User: The target is an Mce family protein from Gordonia amarae, possibly just one domain of it, and the starting binder is a nanobody (VHH).
Target: MLFTGNGDDDEAGRAQALAAATTGVTTMLTADPADAEGFADRVIGTSAGQRRDQLTAARDSLIDAARGLATPSTGNVIVAGLRSDPTDGDAEGSTAQALLVAEASDPELVGSTAQGDRITLSVRLLRTADGWRITGAVPVKAGS
Starting nanobody: EVQLVESGGGLVQAGGSLRLSCVASGITIDKRIMAWYRQPPGNERDWVATIIGSFAMYADSVKGRFTVSRDNAKNTLYLQMNSLEPEDTATYYCWDAREKIWGQGTLVTVSS

Structure prediction before any mutation:
Amino acid sequence: MLFTGNGDDDEAGRAQALAAATTGVTTMLTADPADAEGFADRVIGTSAGQRRDQLTAARDSLIDAARGLATPSTGNVIVAGLRSDPTDGDAEGSTAQALLVAEASDPELVGSTAQGDRITLSVRLLRTADGWRITGAVPVKAGS
Amino acid sequence: EVQLVESGGGLVQAGGSLRLSCVASGITIDKRIMAWYRQPPGNERDWVATIIGSFAMYADSVKGRFTVSRDNAKNTLYLQMNSLEPEDTATYYCWDAREKIWGQGTLVTVSS
């Protein structure tokens, strides 16, 4: 008789979902005008589902935004936490929600022009066959 | 000489609709990341919606009620606002991400 440890799968799911959220948000906030196509492809690559399809269709807009930067943009995640535990641990089809606070030189790349360089993002995640990917990322009001 | 000029604001009853326009000059809006923000009286400017190509994202408070679109031939960004609530009262601003410029704003007042 075998049984799988529910705790190990849950712990891996939480850690991997947070890592994917952190990587994806950092990717969205980090752009070099000299590698605008790379930026667009990396943002698409961290995404899944309808978000990935929409970003793929808007690839030229992502490239144009990166090319318009006077200097490379940077992003750094300060705090990340799950708003919900993964629905099925680290199994394919599992979903999670995260809340991230980041510093960004160009927060407009994710739809925010908050005073100062901090933004708060609500991030939805899906465990795909290839790992966790972002299915939604939207700015939310800090301190609302 | 880059300019964004908003129009279409006014006084409207709760439940009503308005369409705001943002006419751009000195830039071509095609493919640009552009956004709508609003500033309620006595409050900070709040994000409303962003358009990237044909894809738009919305703040939760307006999702399902507001729609962003653009008309490249008229070089104009639109915000269609339906089912307006008193909480939607604000000065609405158009913003362009590349030039980092704002329009002058257009006031929307929603009465109960």
What does the binding site look like?

Reply: Mce proteins are best known for helping mycobacteria and their relatives move lipids across the cell envelope. The site combines helices, strands and loops. One helix offers small and greasy residues (Leu55, Ala58, Leu62, Ala65) alongside the acids Asp60 and Asp64. Asp106 and Glu108 add more negative charge, while Val138 and Pro139 lie on a strand.

The starting nanobody answers with positive charge: its Lys31 (CDR1) pairs with Asp60, and in CDR3 its Arg98 pairs with Asp64 and its Lys100 with Asp106 and Glu108. Its Phe55 (CDR2) rests against Gln54. Both the structures and the binding effects are computed, by scoring interfaces that a model generates; none of this is measured. Numbering simply runs along each chain, not by an antibody scheme.

User: The first candidate is A56I + M57E, both in CDR2. What happens?

Reply: In the starting design, Ala56 has no steady contact and Met57 only grazes the target's Val110 and Ala137. The predicted effect is positive, so this candidate becomes the template. The Glu57 side chain hydrogen-bonds to the backbone of Ala137 and lies against Val138, while Ile56 lightly meets Gln54. A likely reason is that Glu can form a polar bond that Met cannot, though the pair is not separated.

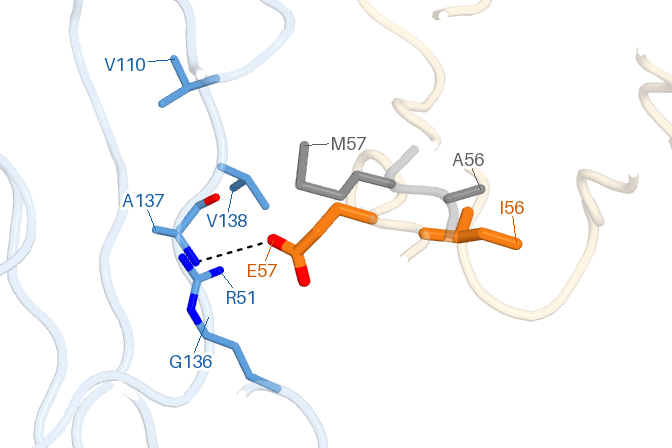
A56I + M57E near the target's Arg51, Val110, Ala137 and Val138, with the old side chains gray, the new ones orange and the target's residues blue. Throughout, dashed lines are the polar contacts of just the one model drawn; the text counts only contacts that most of the models share.

User: Next, I52L + F55L, two CDR2 substitutions to leucine?

Reply: In the template, Ile52 touches Ser61, and Phe55 covers Arg51, Gln54 and Leu55. The pair is predicted to be strongly deleterious, and the template stays. Leu52 reaches Leu55, Ala58 and Leu62, but Leu55 of the binder keeps only Gln54, the pose shifts, and Glu57 loses its hydrogen bond. The smaller, non-aromatic residue at 55 probably covers the helix less well.

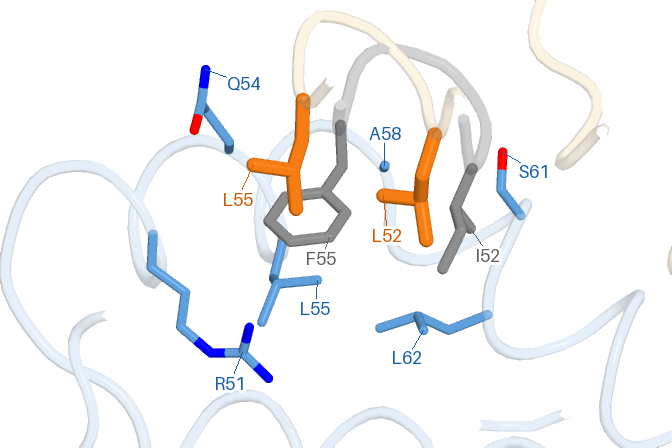
I52L + F55L beside the target's Gln54, Leu55, Ala58, Ser61 and Leu62.

User: What if the same loop gets larger, with S54W + F55W?

Reply: Ser54 makes only light contact with Gln54, Ala57 and Ala58, next to the broad contact of Phe55. This candidate is predicted to be very harmful, and it is not carried forward. The model finds no reliable placement for it, so there are no new contacts to interpret. Two adjacent tryptophans may simply be too bulky here.

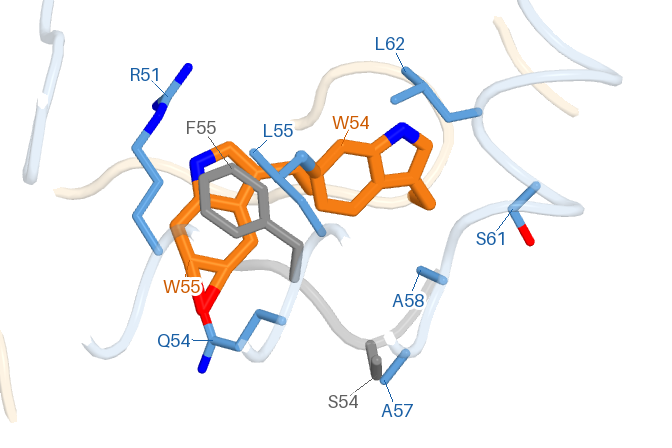
S54W + F55W near the target's Arg51, Gln54, Leu55, Ala57 and Ala58.

User: And T50V + I52L, also in CDR2?

Reply: Thr50 brushes Val110 and Gly111; Ile52 sits on Ser61. The predicted effect is neutral, so the template is kept. Val50 still brushes Gly111, and Leu52 touches both Ser61 and Leu62, but the backbone hydrogen bond from the binder's Lys31 to Ser61 disappears. Both substitutions are modest in size, which may be why little changes.

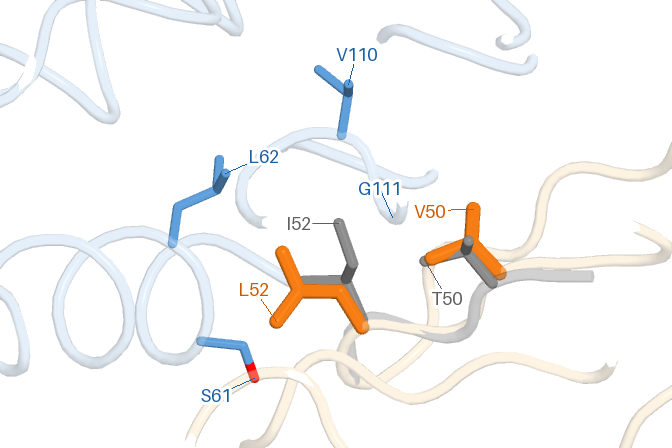
T50V + I52L near the target's Ser61, Leu62, Val110 and Gly111.

User: How about I33V in CDR1 together with I52F in CDR2?

Reply: Ile33 lies against Ala65 and Leu109, and Ile52 against Ser61. The pair is predicted to be strongly harmful, leaving the template unchanged. Phe52 gains Leu55, Ala58 and Leu62, yet Val33 only skims Ala65, Phe55 lets go of Arg51, and Glu57 loses its bond to Ala137. The larger ring at 52 may disturb its neighbors, though the shorter Val33 could share the blame.

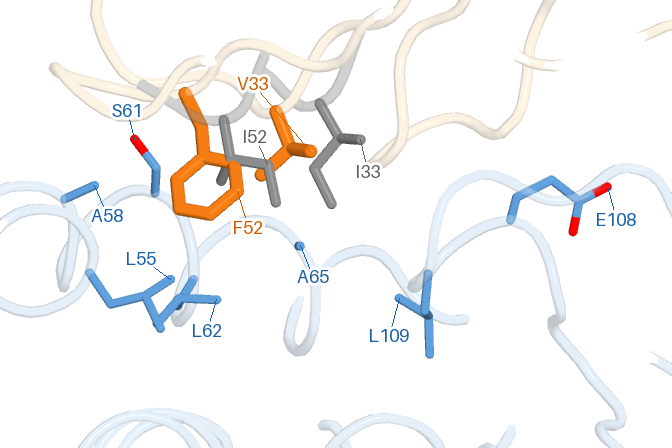
I33V + I52F near the target's Leu55, Ala58, Leu62, Ala65 and Leu109.

User: Then G53F in CDR2 with A97Y in CDR3?

Reply: Gly53 sits lightly beside Ala58 and Ser61, while Ala97 rests on Glu108. The predicted effect is negative, and severely so; the template stands. No trustworthy pose emerges, so the contacts cannot say why. One plausible cause is crowding, since Phe is far larger than the glycine it replaces close to the helix.

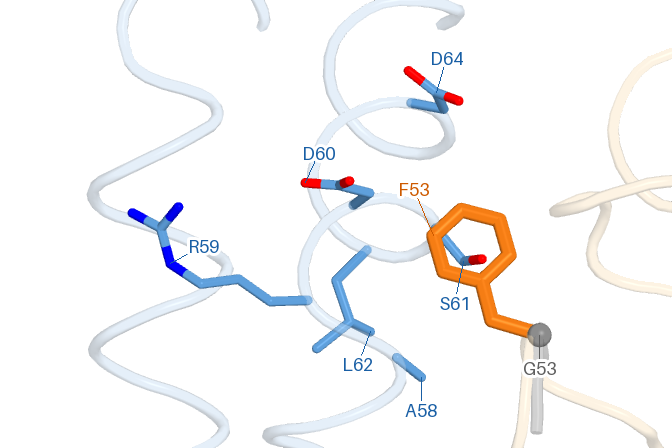
G53F laid onto the template's pose, near the target's Ala58, Asp60, Ser61 and Leu62.

User: What about F55V + Y58S in CDR2?

Reply: Phe55 spans Arg51, Gln54 and Leu55; Tyr58 only grazes Val138. The candidate is predicted to be strongly deleterious and is dropped. Val55 holds on to Gln54 alone, and Ser58 has no steady contact. Arg98 does regain its salt bridge with Asp64, but Glu57 loses its hydrogen bond. The loss of aromatic surface at 55 is the likelier cause, although Y58S is not tested apart from it.

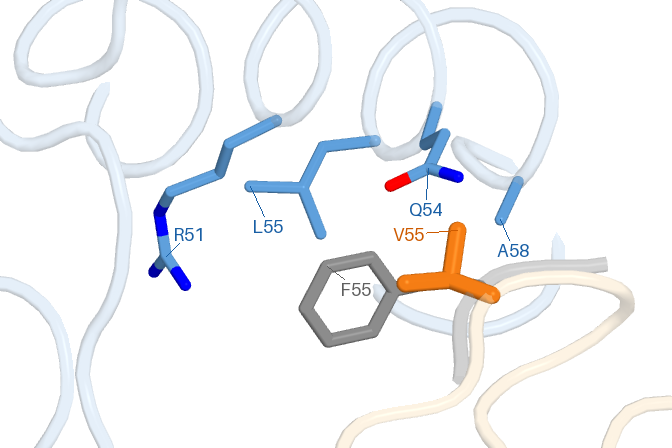
F55V near the target's Arg51, Gln54, Leu55 and Ala58.

User: Does I52F fare differently alongside E57L?

Reply: Here Ile52 gives up its place on Ser61, and Glu57 its side-chain bond to the backbone of Ala137 and its contact with Val138. This pair, too, is predicted to be very harmful, so the template remains. The modelled complex is too uncertain to read contacts from. Leucine cannot make the hydrogen bond that Glu57 makes, which may contribute.

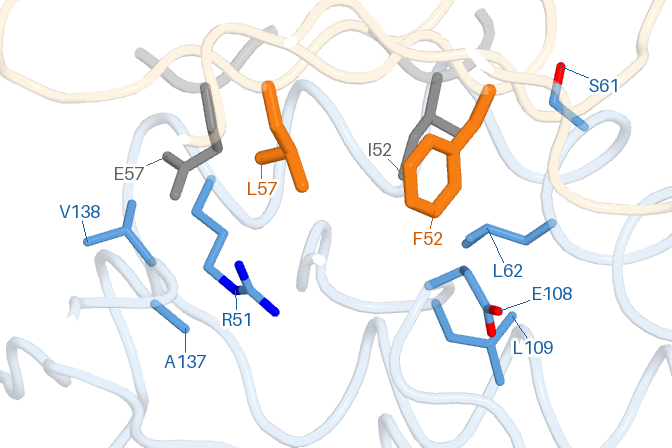
I52F + E57L near the target's Ser61, Leu62, Ala137 and Val138.

User: Next, E57W in CDR2 and W95H in CDR3?

Reply: Besides Glu57's contacts, this replaces Trp95, which covers Glu108, Gly111 and Thr113. The predicted effect is strongly negative, and the template is retained. Trp57 moves to Val110, while His95 has no steady contact. Lys100 gains a salt bridge with Asp106, evidently not enough to compensate. Histidine's smaller ring probably cannot replace the surface of Trp95, but either substitution could be at fault.

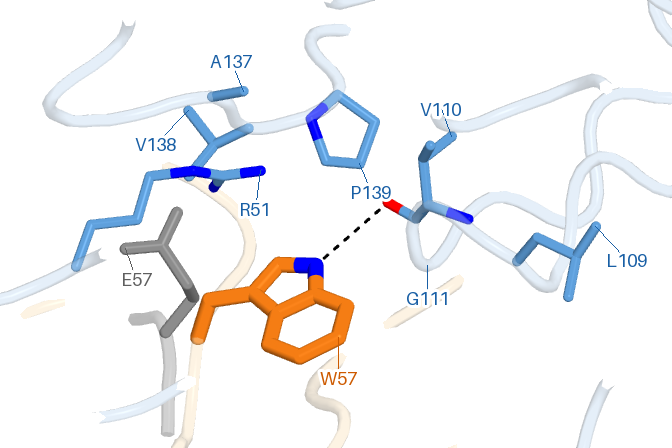
E57W near the target's Val110, Ala137, Val138 and Pro139.

User: And T50S + S54L in CDR2?

Reply: Both old residues make only light contact, Thr50 with Val110 and Gly111, Ser54 with Gln54, Ala57 and Ala58. The pair is predicted to be highly deleterious, and nothing is carried forward. The binder takes up a different pose, with Leu54 against Phe39, Ala65, Ala66 and Leu109 and Ser50 against Pro139. A greasy residue at 54 may favor that alternative docking.

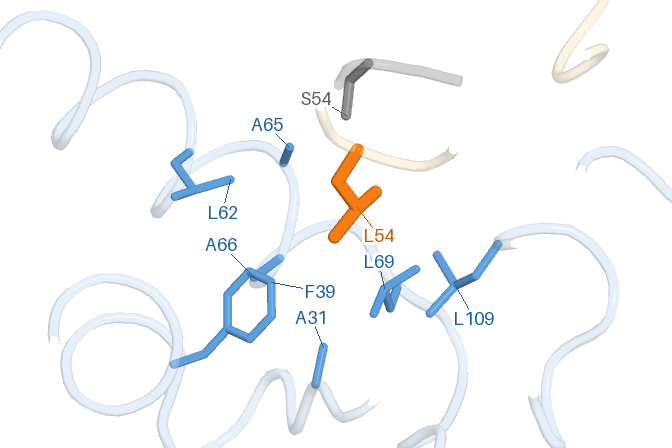
S54L near the target's Phe39, Ala65, Ala66 and Leu109, with the old binder laid onto the new pose.

User: What do I56R + E57N do in CDR2?

Reply: Ile56 has a slight contact with Gln54, and Glu57 its bond to Ala137 plus Val138. The candidate is predicted to be harmful, and the template holds. Asn57 keeps the hydrogen bond but not Val138, Arg56 finds no steady partner, and Phe55 loses Arg51. So the hydrogen bond alone does not appear to be sufficient.

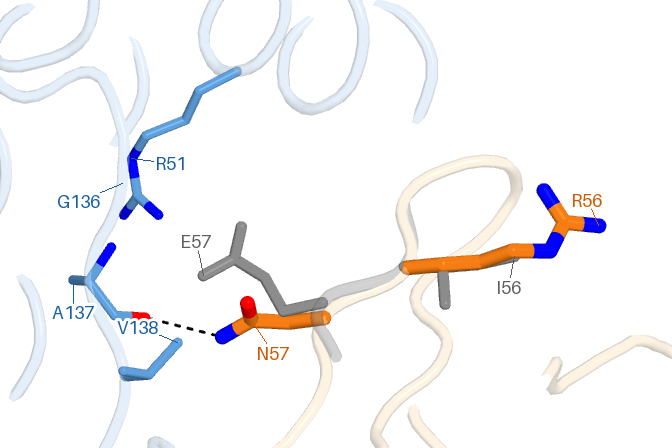
I56R + E57N near the target's Arg51, Ala137 and Val138.

User: Now Y58W in CDR2 with A97M in CDR3?

Reply: Tyr58 grazes Val138, and Ala97 touches Glu108. The predicted effect is negative, so the template stays. Trp58 still only grazes Val138, and Met97 trades Glu108 for Leu109. Elsewhere contacts are both won and lost, and they do not clearly explain the result.

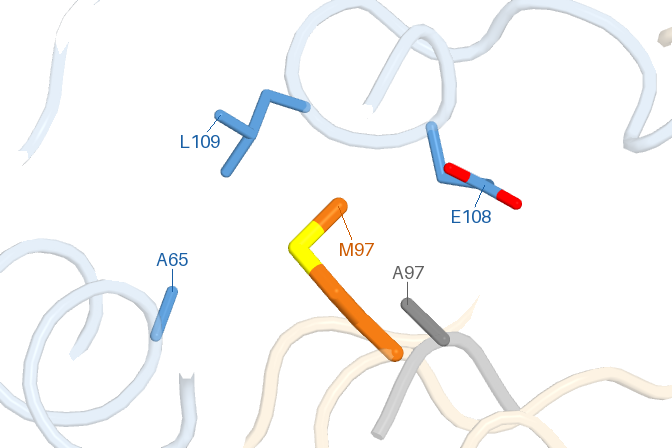
A97M near the target's Ala65, Glu108 and Leu109.

User: And S54T in CDR2 with A97G in CDR3?

Reply: Ser54 makes its light helix contacts, and Ala97 sits on Glu108. The pair is predicted to be deleterious and is set aside. Thr54 still skims Ala57 and Ala58, but Gly97 touches nothing steadily, and the side chains of Tyr37 and Glu57 lose hydrogen bonds to the target's backbone. Having no side chain at 97 is a plausible handicap.

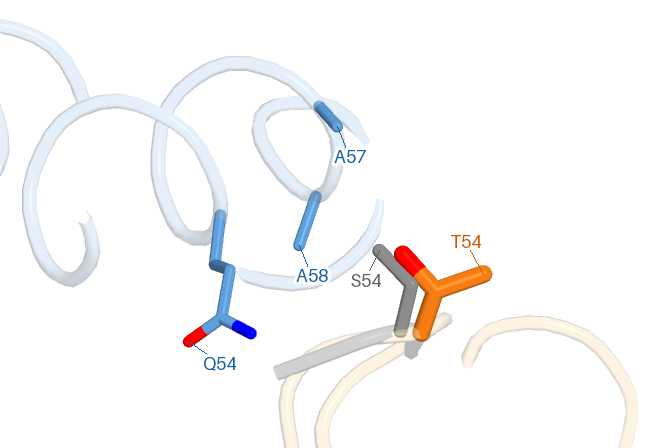
S54T near the target's Gln54, Ala57 and Ala58.

User: What about I52F paired with E57A?

Reply: Ile52 lies on Ser61; Glu57 bonds to Ala137 and rests on Val138. Again a strongly harmful effect is predicted, and the template is unchanged. Phe52 spreads over Leu55, Ala58, Ser61 and Leu62, but Ala57 merely skims Val138 and Phe55 loses Arg51. Alanine's short, nonpolar side chain cannot replace Glu57's hydrogen bond, which may outweigh the extra contact at 52.

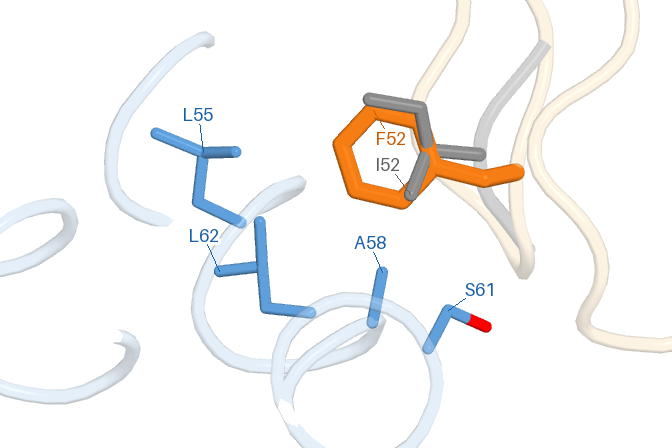
I52F near the target's Leu55, Ala58, Ser61 and Leu62.

User: Then I33L in CDR1 with R98Y in CDR3?

Reply: Ile33 covers Ala65 and Leu109, while the Arg98 side chain hydrogen-bonds to the backbone of Asp64. The pair is predicted to be harmful, and the template is kept. Leu33 retains only Ala65, and Tyr98 rests on Gly68 without the bond to Asp64. Tyrosine lacks the positive charge that suits an acidic neighbor, a likely drawback.

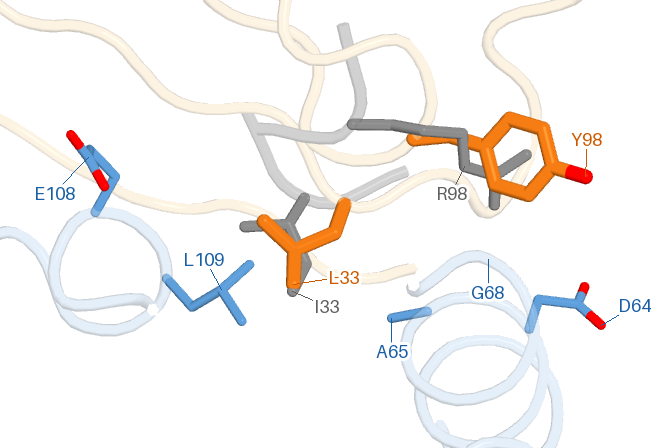
I33L + R98Y near the target's Asp64, Ala65, Gly68 and Leu109.

User: And I33L with A97F in CDR3?

Reply: Ile33 again starts on Ala65 and Leu109, and Ala97 on Glu108. This candidate is predicted to be beneficial and replaces the template. Leu33 keeps both contacts, while Phe97 reaches Ala65, Leu69, Asp106, Glu108 and Leu109. Salt bridges from Lys31 to Asp60 and Arg98 to Asp64 return, although Tyr37 loses two hydrogen bonds. The larger aromatic surface at 97 probably helps, but the two substitutions are not tested separately.

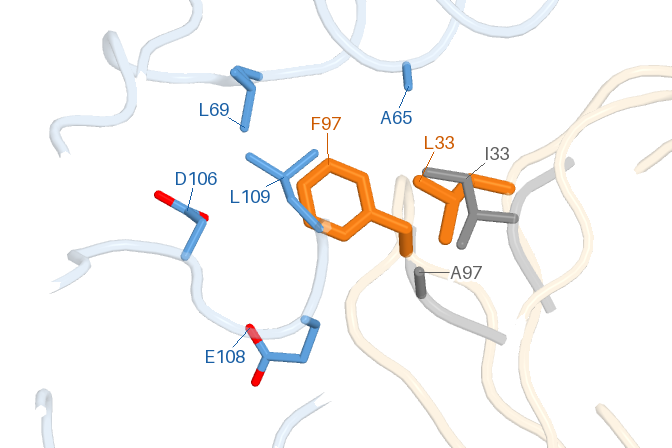
I33L + A97F near the target's Ala65, Leu69, Asp106, Glu108 and Leu109.

User: Which design is the overall best, then?

Reply: It is this latest template, which carries I33L, A56I, M57E and A97F. It is predicted to be far better than the starting nanobody, with a confidently modelled interface. Whether it really binds is unknown.
Best design: EVQLVESGGGLVQAGGSLRLSCVASGITIDKRLMAWYRQPPGNERDWVATIIGSFIEYADSVKGRFTVSRDNAKNTLYLQMNSLEPEDTATYYCWDFREKIWGQGTLVTVSS

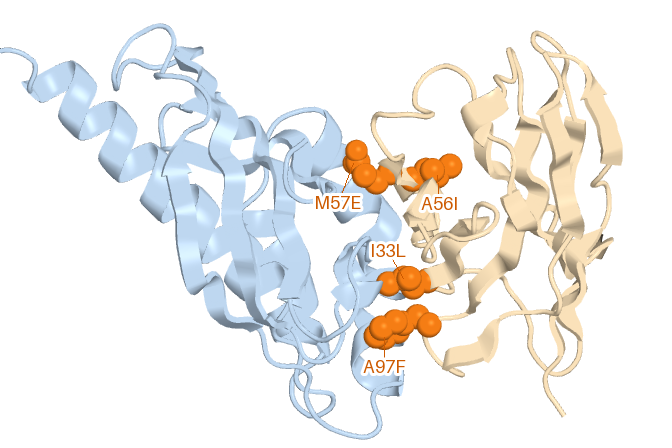
The whole final complex, with the target pale blue, the binder pale orange and the side chains that differ from the start as orange spheres.

User: So what does this target want from a binder?

Reply: The predictions favor positive charge facing the acids: Lys31 by Asp60, Arg98 by Asp64 and Lys100 by Asp106. Only Arg98 is varied, and its loss to Tyr comes with I33L, which also appears in the best design.

Between those charges, they favor greasy and aromatic surface. Position 97 does best with Phe; Gly, Met and Tyr all appear in losing pairs. Position 33 suits Leu or Ile against Ala65 and Leu109. Phe55 looks worth keeping, since Leu, Val and Trp each come with a large predicted loss, always beside another substitution. Trp95 also seems worth keeping, on the evidence of one paired change.

At 52, a medium-sized aliphatic residue is favored: Leu is tolerated alongside T50V, while Phe fails in three different pairings despite touching more of the helix in two of them. Glu is the preferred choice at 57, where Leu, Trp, Asn and Ala all sit in losing pairs. Its hydrogen bond to Ala137 is not listed in the final model, however, so its contact with Val138 may matter too.

Finally, the predictions advise against bulk at Gly53 and Ser54, and against Arg at 56. Those warnings also rest on paired substitutions, so they are leads rather than rules. The broader lesson is that extra contact at one position does not guarantee a better predicted interface if neighboring contacts are lost.